User: My target is a FidL-like membrane protein from Enterobacterales: MKVKPEKKWIAIVTSGLIIISAGLLWHKSAQKPGMKVNCSTILHYDHAKPDYISTLELTFRLDSDFEGLVVLSGSIDTATGRQTVSRNIMFDYDIKVPGEIIVRNMSYIKTSRDNADDEIIKQSFFFVPEGTERQLRLSPLGNAWLLGNPQSPFVLCVNQK

The starting design is a 64-residue minibinder: EPLSKKTYDVNLDGNPLTLELYFDPDKPPEDREIEFPIKNVKDKKAYEKVKKALESFGAILINQ

Predicted structure:
């Protein structure tokens, strides 16, 4: 059974309109205000090679205006002594798909008390080199968020109000 | 061979639990396999939620 030329053309146009409409709805949803995330956790990081132990309070925030913030405070115990962590990490983000963001323009503000090795901080949480971007996955999990990326796989971060 | 470990003691919806994430620090971040046990959890629903979420990220449950 053949579809008449008129009905075939109607089906093509209708399918095209559905695809365009779905794309416009997707675009409009992607233009919604950014995410609202505000969670915190205490990370105990027992690092091997080299040996060090980090105890960090981490606050992770995403604002609806596509700005992100990580507040780190705590200590790192190394073979040569204890380092103090007291810094804010700011970044921009875009929503790639639901549950995935692209992070860019990462910058750091340290307080005068912060003397921690930057390399250790990069290993304890995600890091976006200057002029690059990185993907971060976020999954809601009850009253928490599970965060994952290749540099710092999985942070479990409990909502604050 | 010693593994690096990240530990989170959290209260998920009133259910305390301890999540431990183990990985080989000698592997580059993109090649790391994350092994996890979930400890100190009494509520099976909370346990299954965390397990499912970590497995969806590609982590491997190890028995604890």
């Amino acid at each position: 059974m053949k579809v008449k030329p008129e009905k075939k053309w109607i089906a093509i146009v209708t399918s095209g309109l559905i695809i365009i409409s779905a794309g416009l709805l997707w675009h409009k949803s992607a233009q919604k205000p950014g995410m609202k995330v505000n969670c915190s956790t205490i990370l105990h990081y027992d690092h091997a090679k080299p040996d060090y132990i980090s105890t960090l309070e981490l606050t992770f925030r995403l604002d609806s205006d596509f700005e992100g913030l990580v507040v780190l405070s705590g200590s790192i115990d190394t073979a040569t002594g204890r380092q103090t962590v007291s810094r804010n990490i700011m970044f921009d983000y875009d929503i790639k798909v639901p549950g995935e963001i692209i992070v860019r323009n990462m910058s750091y503000i340290k307080t005068s008390r912060d003397n921690a090795d930057d390399e250790i901080i990069k290993q304890s949480f995600f890091f976006v080199p200057e002029g690059t971007e990185r993907q971060l996955r976020l999954s809601p999990l009850g009253n928490a968020w599970l965060l994952g990326n290749p540099q710092s796989p999985f942070v479990l971060c409990v909502n604050q109000k | 061979e010693p593994l690096s470990k990240k530990t989170y003691d959290v209260n998920l919806d009133g259910n305390p639990l301890t999540l431990e994430l183990y990985f080989d620090p000698d592997k580059p971040p993109e090649d790391r396999e994350i092994e996890f046990p979930i400890k100190n959890v009494k509520d099976k629903k909370a346990y299954e939620k965390v397990k499912k979420a970590l497995e969806s990220f590609g982590a491997i449950l190890i028995n604890q």

How does it sit on the target?

Expert: Its first strand pairs with the backbone of target H44 and D46, while binder Y8, V10 and L12 cover a hydrophobic surface that includes target L43, L141 and L156. Its helix lies against target R137, L141 and L146. All structures and binding outcomes here are computed, not measured. Each variant is compared with the template, the best design so far.

User: Is binding to the target diminished in the L12T variant?

Expert: Yes, predicted binding is greatly diminished. Binder L12 rests against target L141, but with threonine the binder cannot be placed reliably. A smaller, more polar side chain probably covers that leucine poorly.

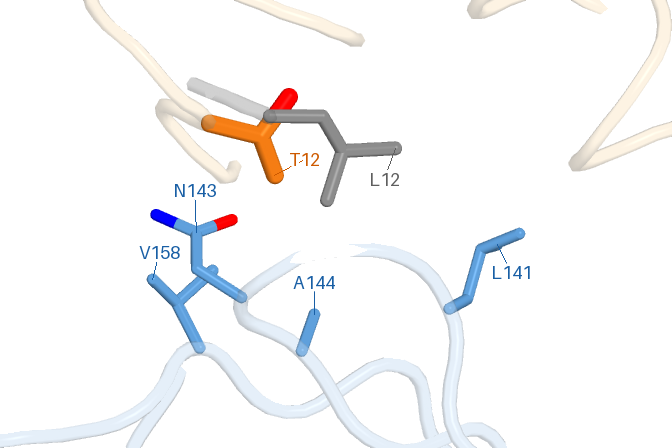
L12T near target L141, N143, A144 and V158, with the old side chain gray, the new one orange and target residues blue. Here and below, any dashes link polar atoms that lie close in one sampled model; only those that persist from model to model count as bonds in the text.

User: Is A59R likely to be harmful to binding?

Expert: Yes, it is predicted to be harmful. This loop alanine has no steady target contact, and arginine only grazes target Q151. Binder I60 replaces I34 against target P153, and binder K5 loses its salt bridge to target D46, suggesting that the bulkier residue shifts the fit.

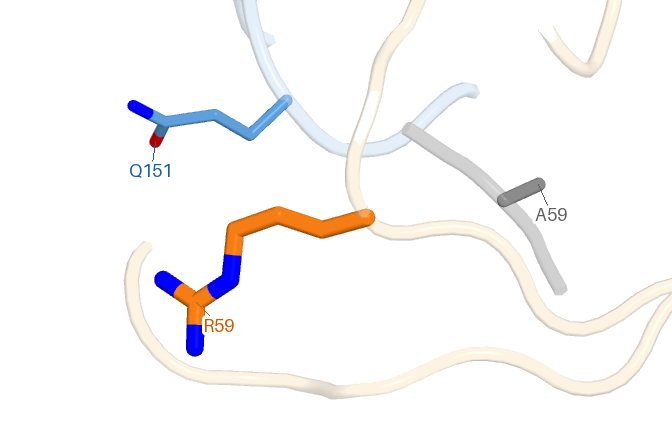
A59R near target Q151, with the old binder laid onto the new pose.

User: Could F57H weaken the interaction?

Expert: Unlikely; it is expected to strengthen it. In the helix, phenylalanine lies against target R137, S139, L146 and G148. Histidine stays against R137 and L146, reaches target P153 and hydrogen-bonds to S139, while its backbone bonds to that of target S152. A polar ring seems to suit this partly polar patch. Although binder E1 loses its salt bridge to target K49, this variant becomes the template.

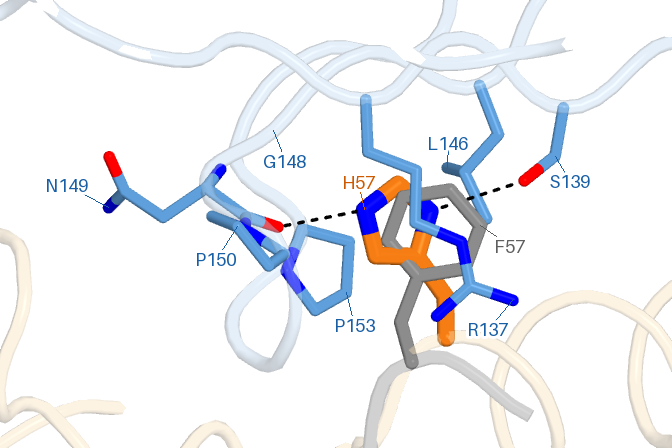
F57H among target R137, S139, L146 and P153.

User: Say what Y8H, D13E and H57F together do to the interaction.

Expert: They loosen the modelled interaction greatly. In the first strand, H8 loses tyrosine's contact with target T41 and its hydrogen bond to the target F154 backbone. In the following loop, E13 loses a bond to the target N143 backbone, and binder F57 gives up histidine's hydrogen bonds. Any of these losses could contribute.

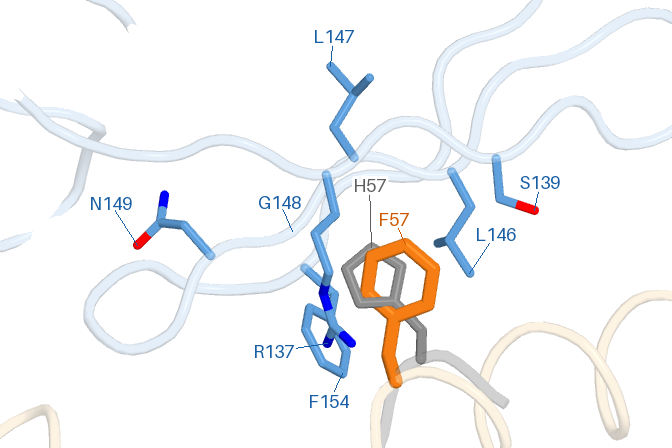
H57F beside target R137, S139, L146 and G148.

User: Does E30T reduce the binder's affinity?

Expert: Yes, predicted affinity decreases. The loop glutamate skims target R134 and N149, whereas threonine skims target Q151, and binder E1 regains its salt bridge. Losing a negative charge near R134 may matter, but such faint contacts explain little.

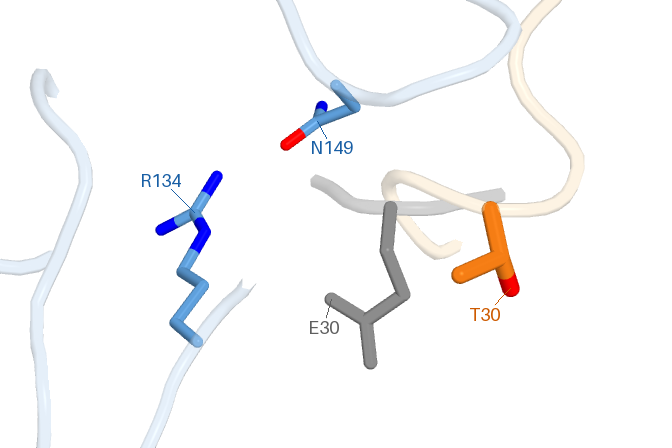
E30T near target R134 and N149.

User: Is binding diminished in the L21M variant?

Expert: Yes, computed binding is diminished. Leucine in the second strand sits against target F154; methionine keeps that contact and adds target P153. The contacts do not explain the decline, though a more flexible side chain may fit less snugly.

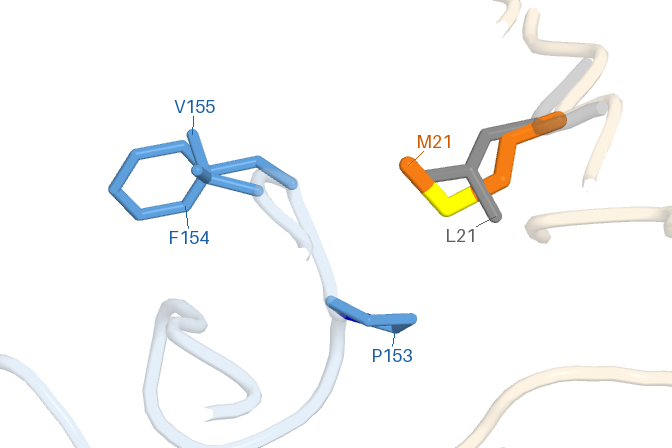
L21M beside target P153, F154 and V155.

User: Are P2R, L12R and R32Q together likely to be harmful?

Expert: Yes, they are predicted to be very harmful. In the template, loop residue P2 meets target A48, L12 meets target L141, and loop residue R32 brushes target Q123 and S152. The variant has no dependable docking arrangement. Placing a charge against L141 is a plausible cause, but that swap is not isolated.

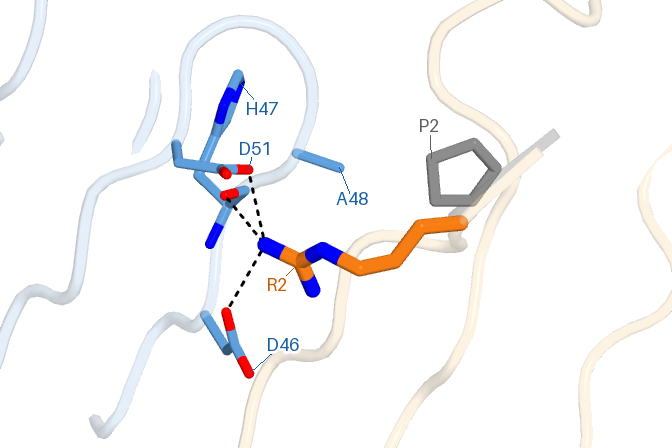
P2R near target D46, H47, A48 and D51.

User: Could V10M, L12I and F23Y weaken the interaction?

Expert: Yes, they are expected to weaken it greatly. In the first strand, M10 keeps target L156 but loses V158, and I12 only grazes target L141. In the second, Y23 trades contact with target Y45 for a hydrogen bond to the target P153 backbone. New polar contacts apparently cannot offset a poorer hydrophobic fit.

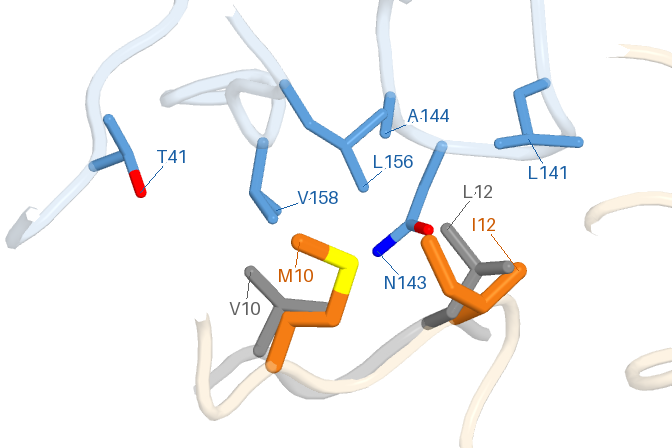
V10M and L12I near target L141, L156 and V158.

User: Say what L21Y does to the interaction.

Expert: It loosens the predicted interaction sharply. Tyrosine keeps leucine's contact with target F154 and even hydrogen-bonds to its backbone, so the contacts give no clear reason. Since methionine also fares worse, this site may prefer leucine's compact, branched shape.

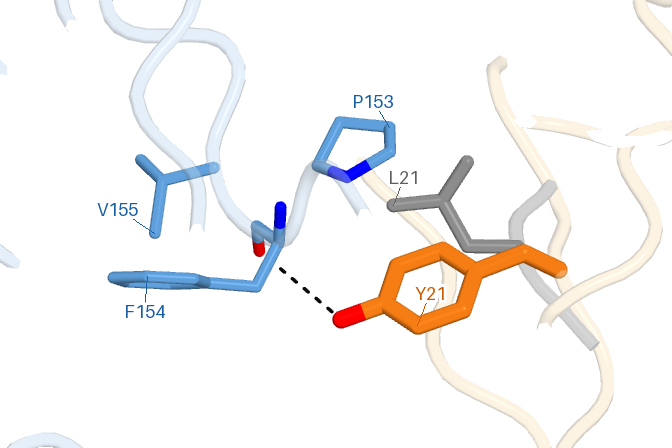
L21Y beside target P153, F154 and V155.

User: Does P29F reduce affinity?

Expert: Yes, computed affinity decreases. The loop proline's backbone hydrogen-bonds to target N149, while phenylalanine instead leans against target F126, R134 and F154. That bond, or the loop shape proline imposes, may be worth more than the added packing.

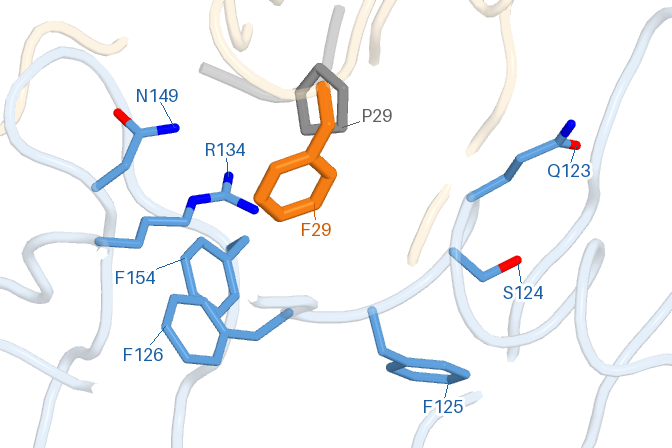
P29F among target F126, R134, N149 and F154.

User: Is binding diminished with K6I, E30D and H57F?

Expert: Yes, predicted binding is greatly diminished. In the first strand, I6 keeps target Y45 but loses lysine's contact with target L43 and its hydrogen bond to the target S124 backbone. Binder D30 turns a faint contact into a salt bridge with target R134, and F57 exchanges histidine's hydrogen bonds for broader packing. The blame cannot be assigned to one swap.

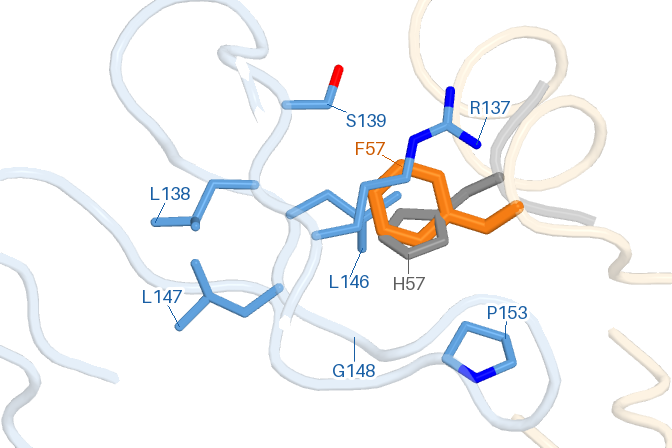
H57F among target R137, S139, L146, L147 and P153.

User: Are L12A, P25D and A53H likely to harm binding?

Expert: Yes, severe harm is predicted. Binder L12 and helix residue A53 both meet target L141 in the template, and loop residue P25 meets target A48. After the swaps, the binder's placement is uncertain. Shrinking one partner of L141 while enlarging another could spoil that fit, though the new aspartate may also contribute.

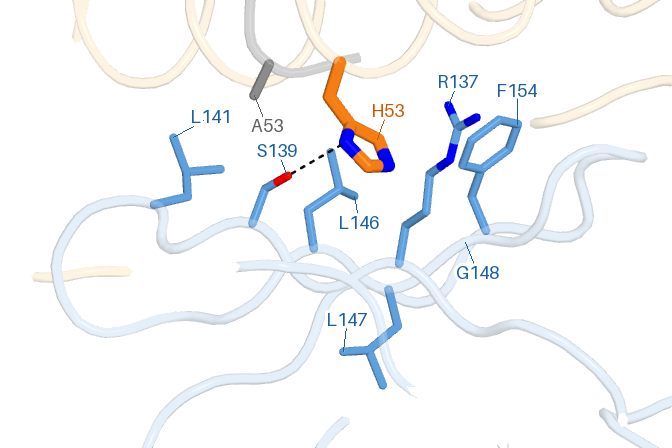
A53H near target R137, S139, L141 and L146.

User: Could S4K weaken the interaction?

Expert: Yes, it is expected to weaken it greatly. Serine, early in the first strand, hydrogen-bonds to the backbone of target A48. With lysine, no trustworthy bound arrangement emerges. The short hydroxyl side chain probably secures this end of the strand in a way that a long, charged one cannot.

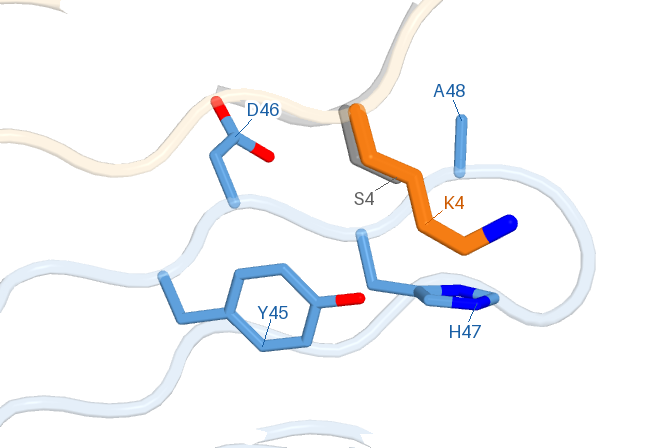
S4K beside target Y45, D46, H47 and A48.

User: Say what E1G, N11T and P37A do to the interaction.

Expert: They tighten the modelled interaction, and all three join H57 in the template. Binder position 1, at the terminus, and position 37, in the third strand, have no steady target contact before or after. T11 keeps asparagine's backbone hydrogen bond to target N143. The contacts do not explain the gain; threonine and alanine may suit strands better than the residues they replace, but no swap earns separate credit.

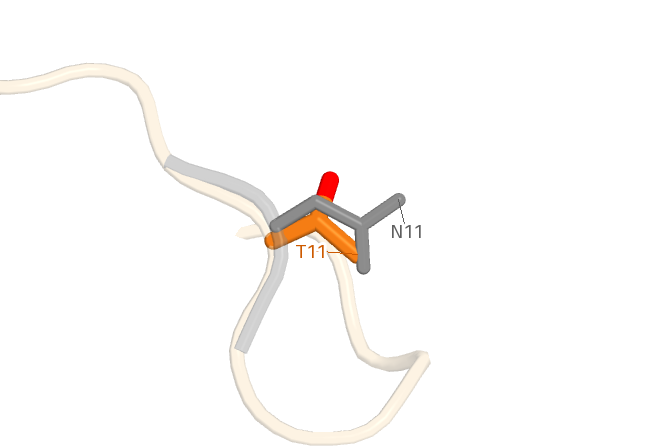
N11T, with no target residue close enough to be drawn.

User: Does R32H reduce affinity?

Expert: No, predicted affinity seems steady, and the template stays. Here the loop arginine hydrogen-bonds to the backbone of target Q123, whereas histidine merely brushes target S152. Binder T11 also loses its bond to target N143, so neither bond appears essential.

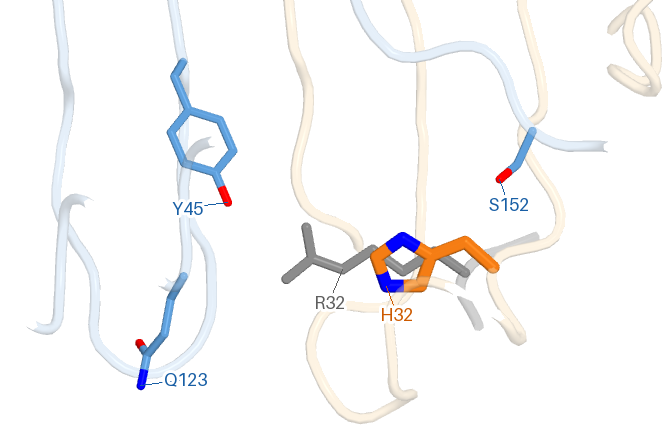
R32H near target Y45, Q123 and S152.

User: Is binding diminished in the I34L variant?

Expert: Yes, modelled binding is diminished. Either loop residue touches target S152 and P153. With leucine, however, binder S56 loses its hydrogen bond to target R137, and binder H57 loses those to the backbones of target N149 and S152. Moving the side chain's branch point may nudge the helix out of position.

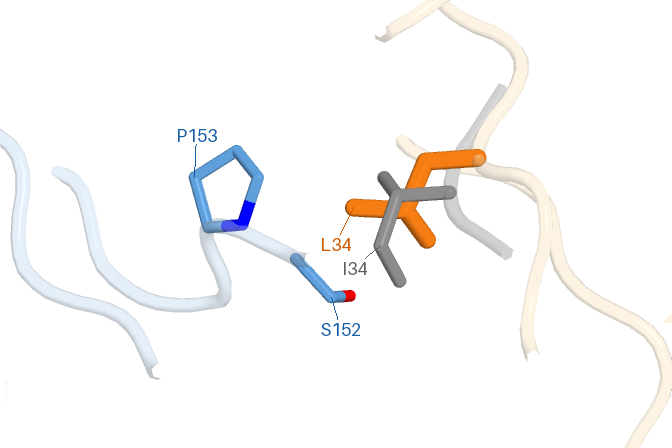
I34L beside target S152 and P153.

User: Are P2D, T11D and H57F likely to be harmful?

Expert: No, together they are predicted to be neutral, so the template is unchanged. Binder D2 loses proline's contact with target A48 but forms a salt bridge with target K49, and D11 keeps the backbone bond to target N143. F57 again exchanges hydrogen bonds for wider packing. The salt bridge may offset the loss of histidine, though the effects cannot be separated.

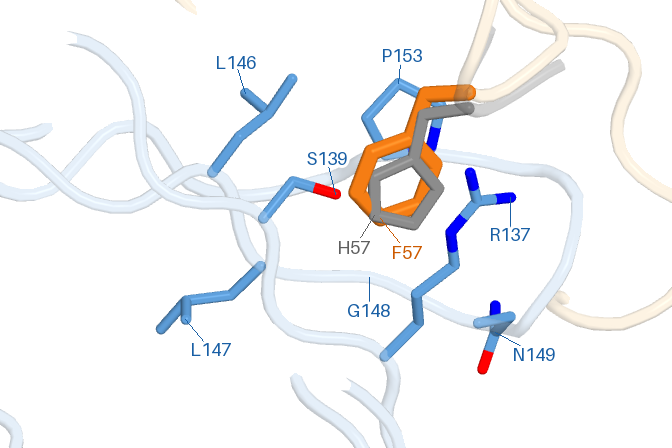
H57F among target R137, S139, L146, N149 and P153.

User: Could L3Q, L12A and E30V weaken the interaction?

Expert: Yes, a large weakening is predicted, with no reliable placement of the binder. In the template, loop residues L3 and E30 only skim target A48 and N149, respectively, while L12 covers target L141. Truncating L12 is a natural suspect, given the other variants there, although E30T shows that position 30 can matter too.

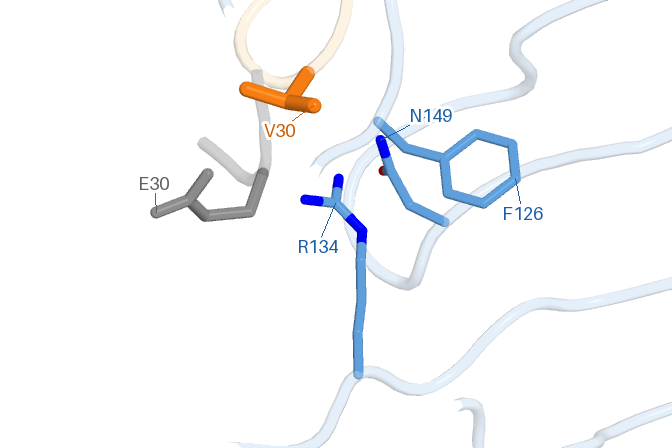
E30V near target F126, R134 and N149.

User: Say what P25T does to the interaction.

Expert: Nothing notable; the predicted interaction holds, and the template keeps proline. That proline rests against target A48, while threonine meets target H47 and hydrogen-bonds to the A48 backbone. Binder T11 loses its bond to target N143. This loop site seems to tolerate a small polar residue.

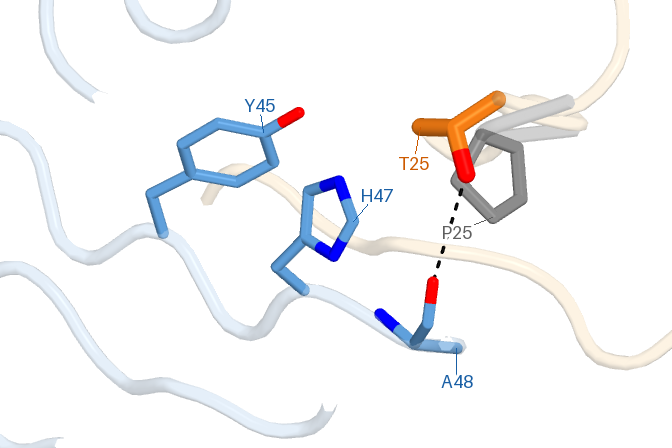
P25T beside target Y45, H47 and A48.

User: Which design is best overall?

Expert: The one carrying E1G, N11T, P37A and F57H, which has a confidently modelled interface and is predicted to bind far better than the start: GPLSKKTYDVTLDGNPLTLELYFDPDKPPEDREIEFAIKNVKDKKAYEKVKKALESHGAILINQ

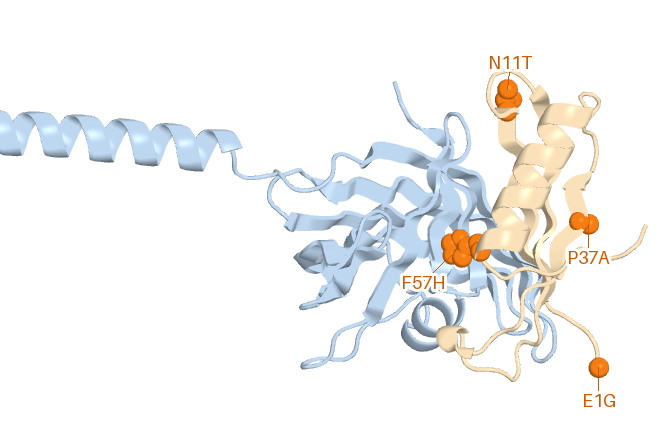
The whole final complex, with the target pale blue, the binder pale orange and side chains that differ from the start as orange spheres.

User: What does this target want from a binder?

Expert: The predictions favor a strand paired with target H44 and D46, with a small hydrogen-bonding serine at binder position 4. They favor leucine at binder 12 against target L141, leucine at 21 against target F154, and isoleucine at 34 against target S152 and P153. At binder 57 they lean toward histidine, which combines packing with a hydrogen bond to target S139, although phenylalanine keeps pace in one combination.

Binder K6, Y8, V10 and D13 also look worth keeping for their packing and, except for valine, their hydrogen bonds, though that evidence comes from combined swaps. In the binder's loops, P29 and E30 are preferred, while positions 25 and 32 allow some change.

The predictions argue against lysine at binder 4, arginine at 59, smaller or polar residues at 12, and longer or bulkier ones at 21 and 29, even when they add contacts.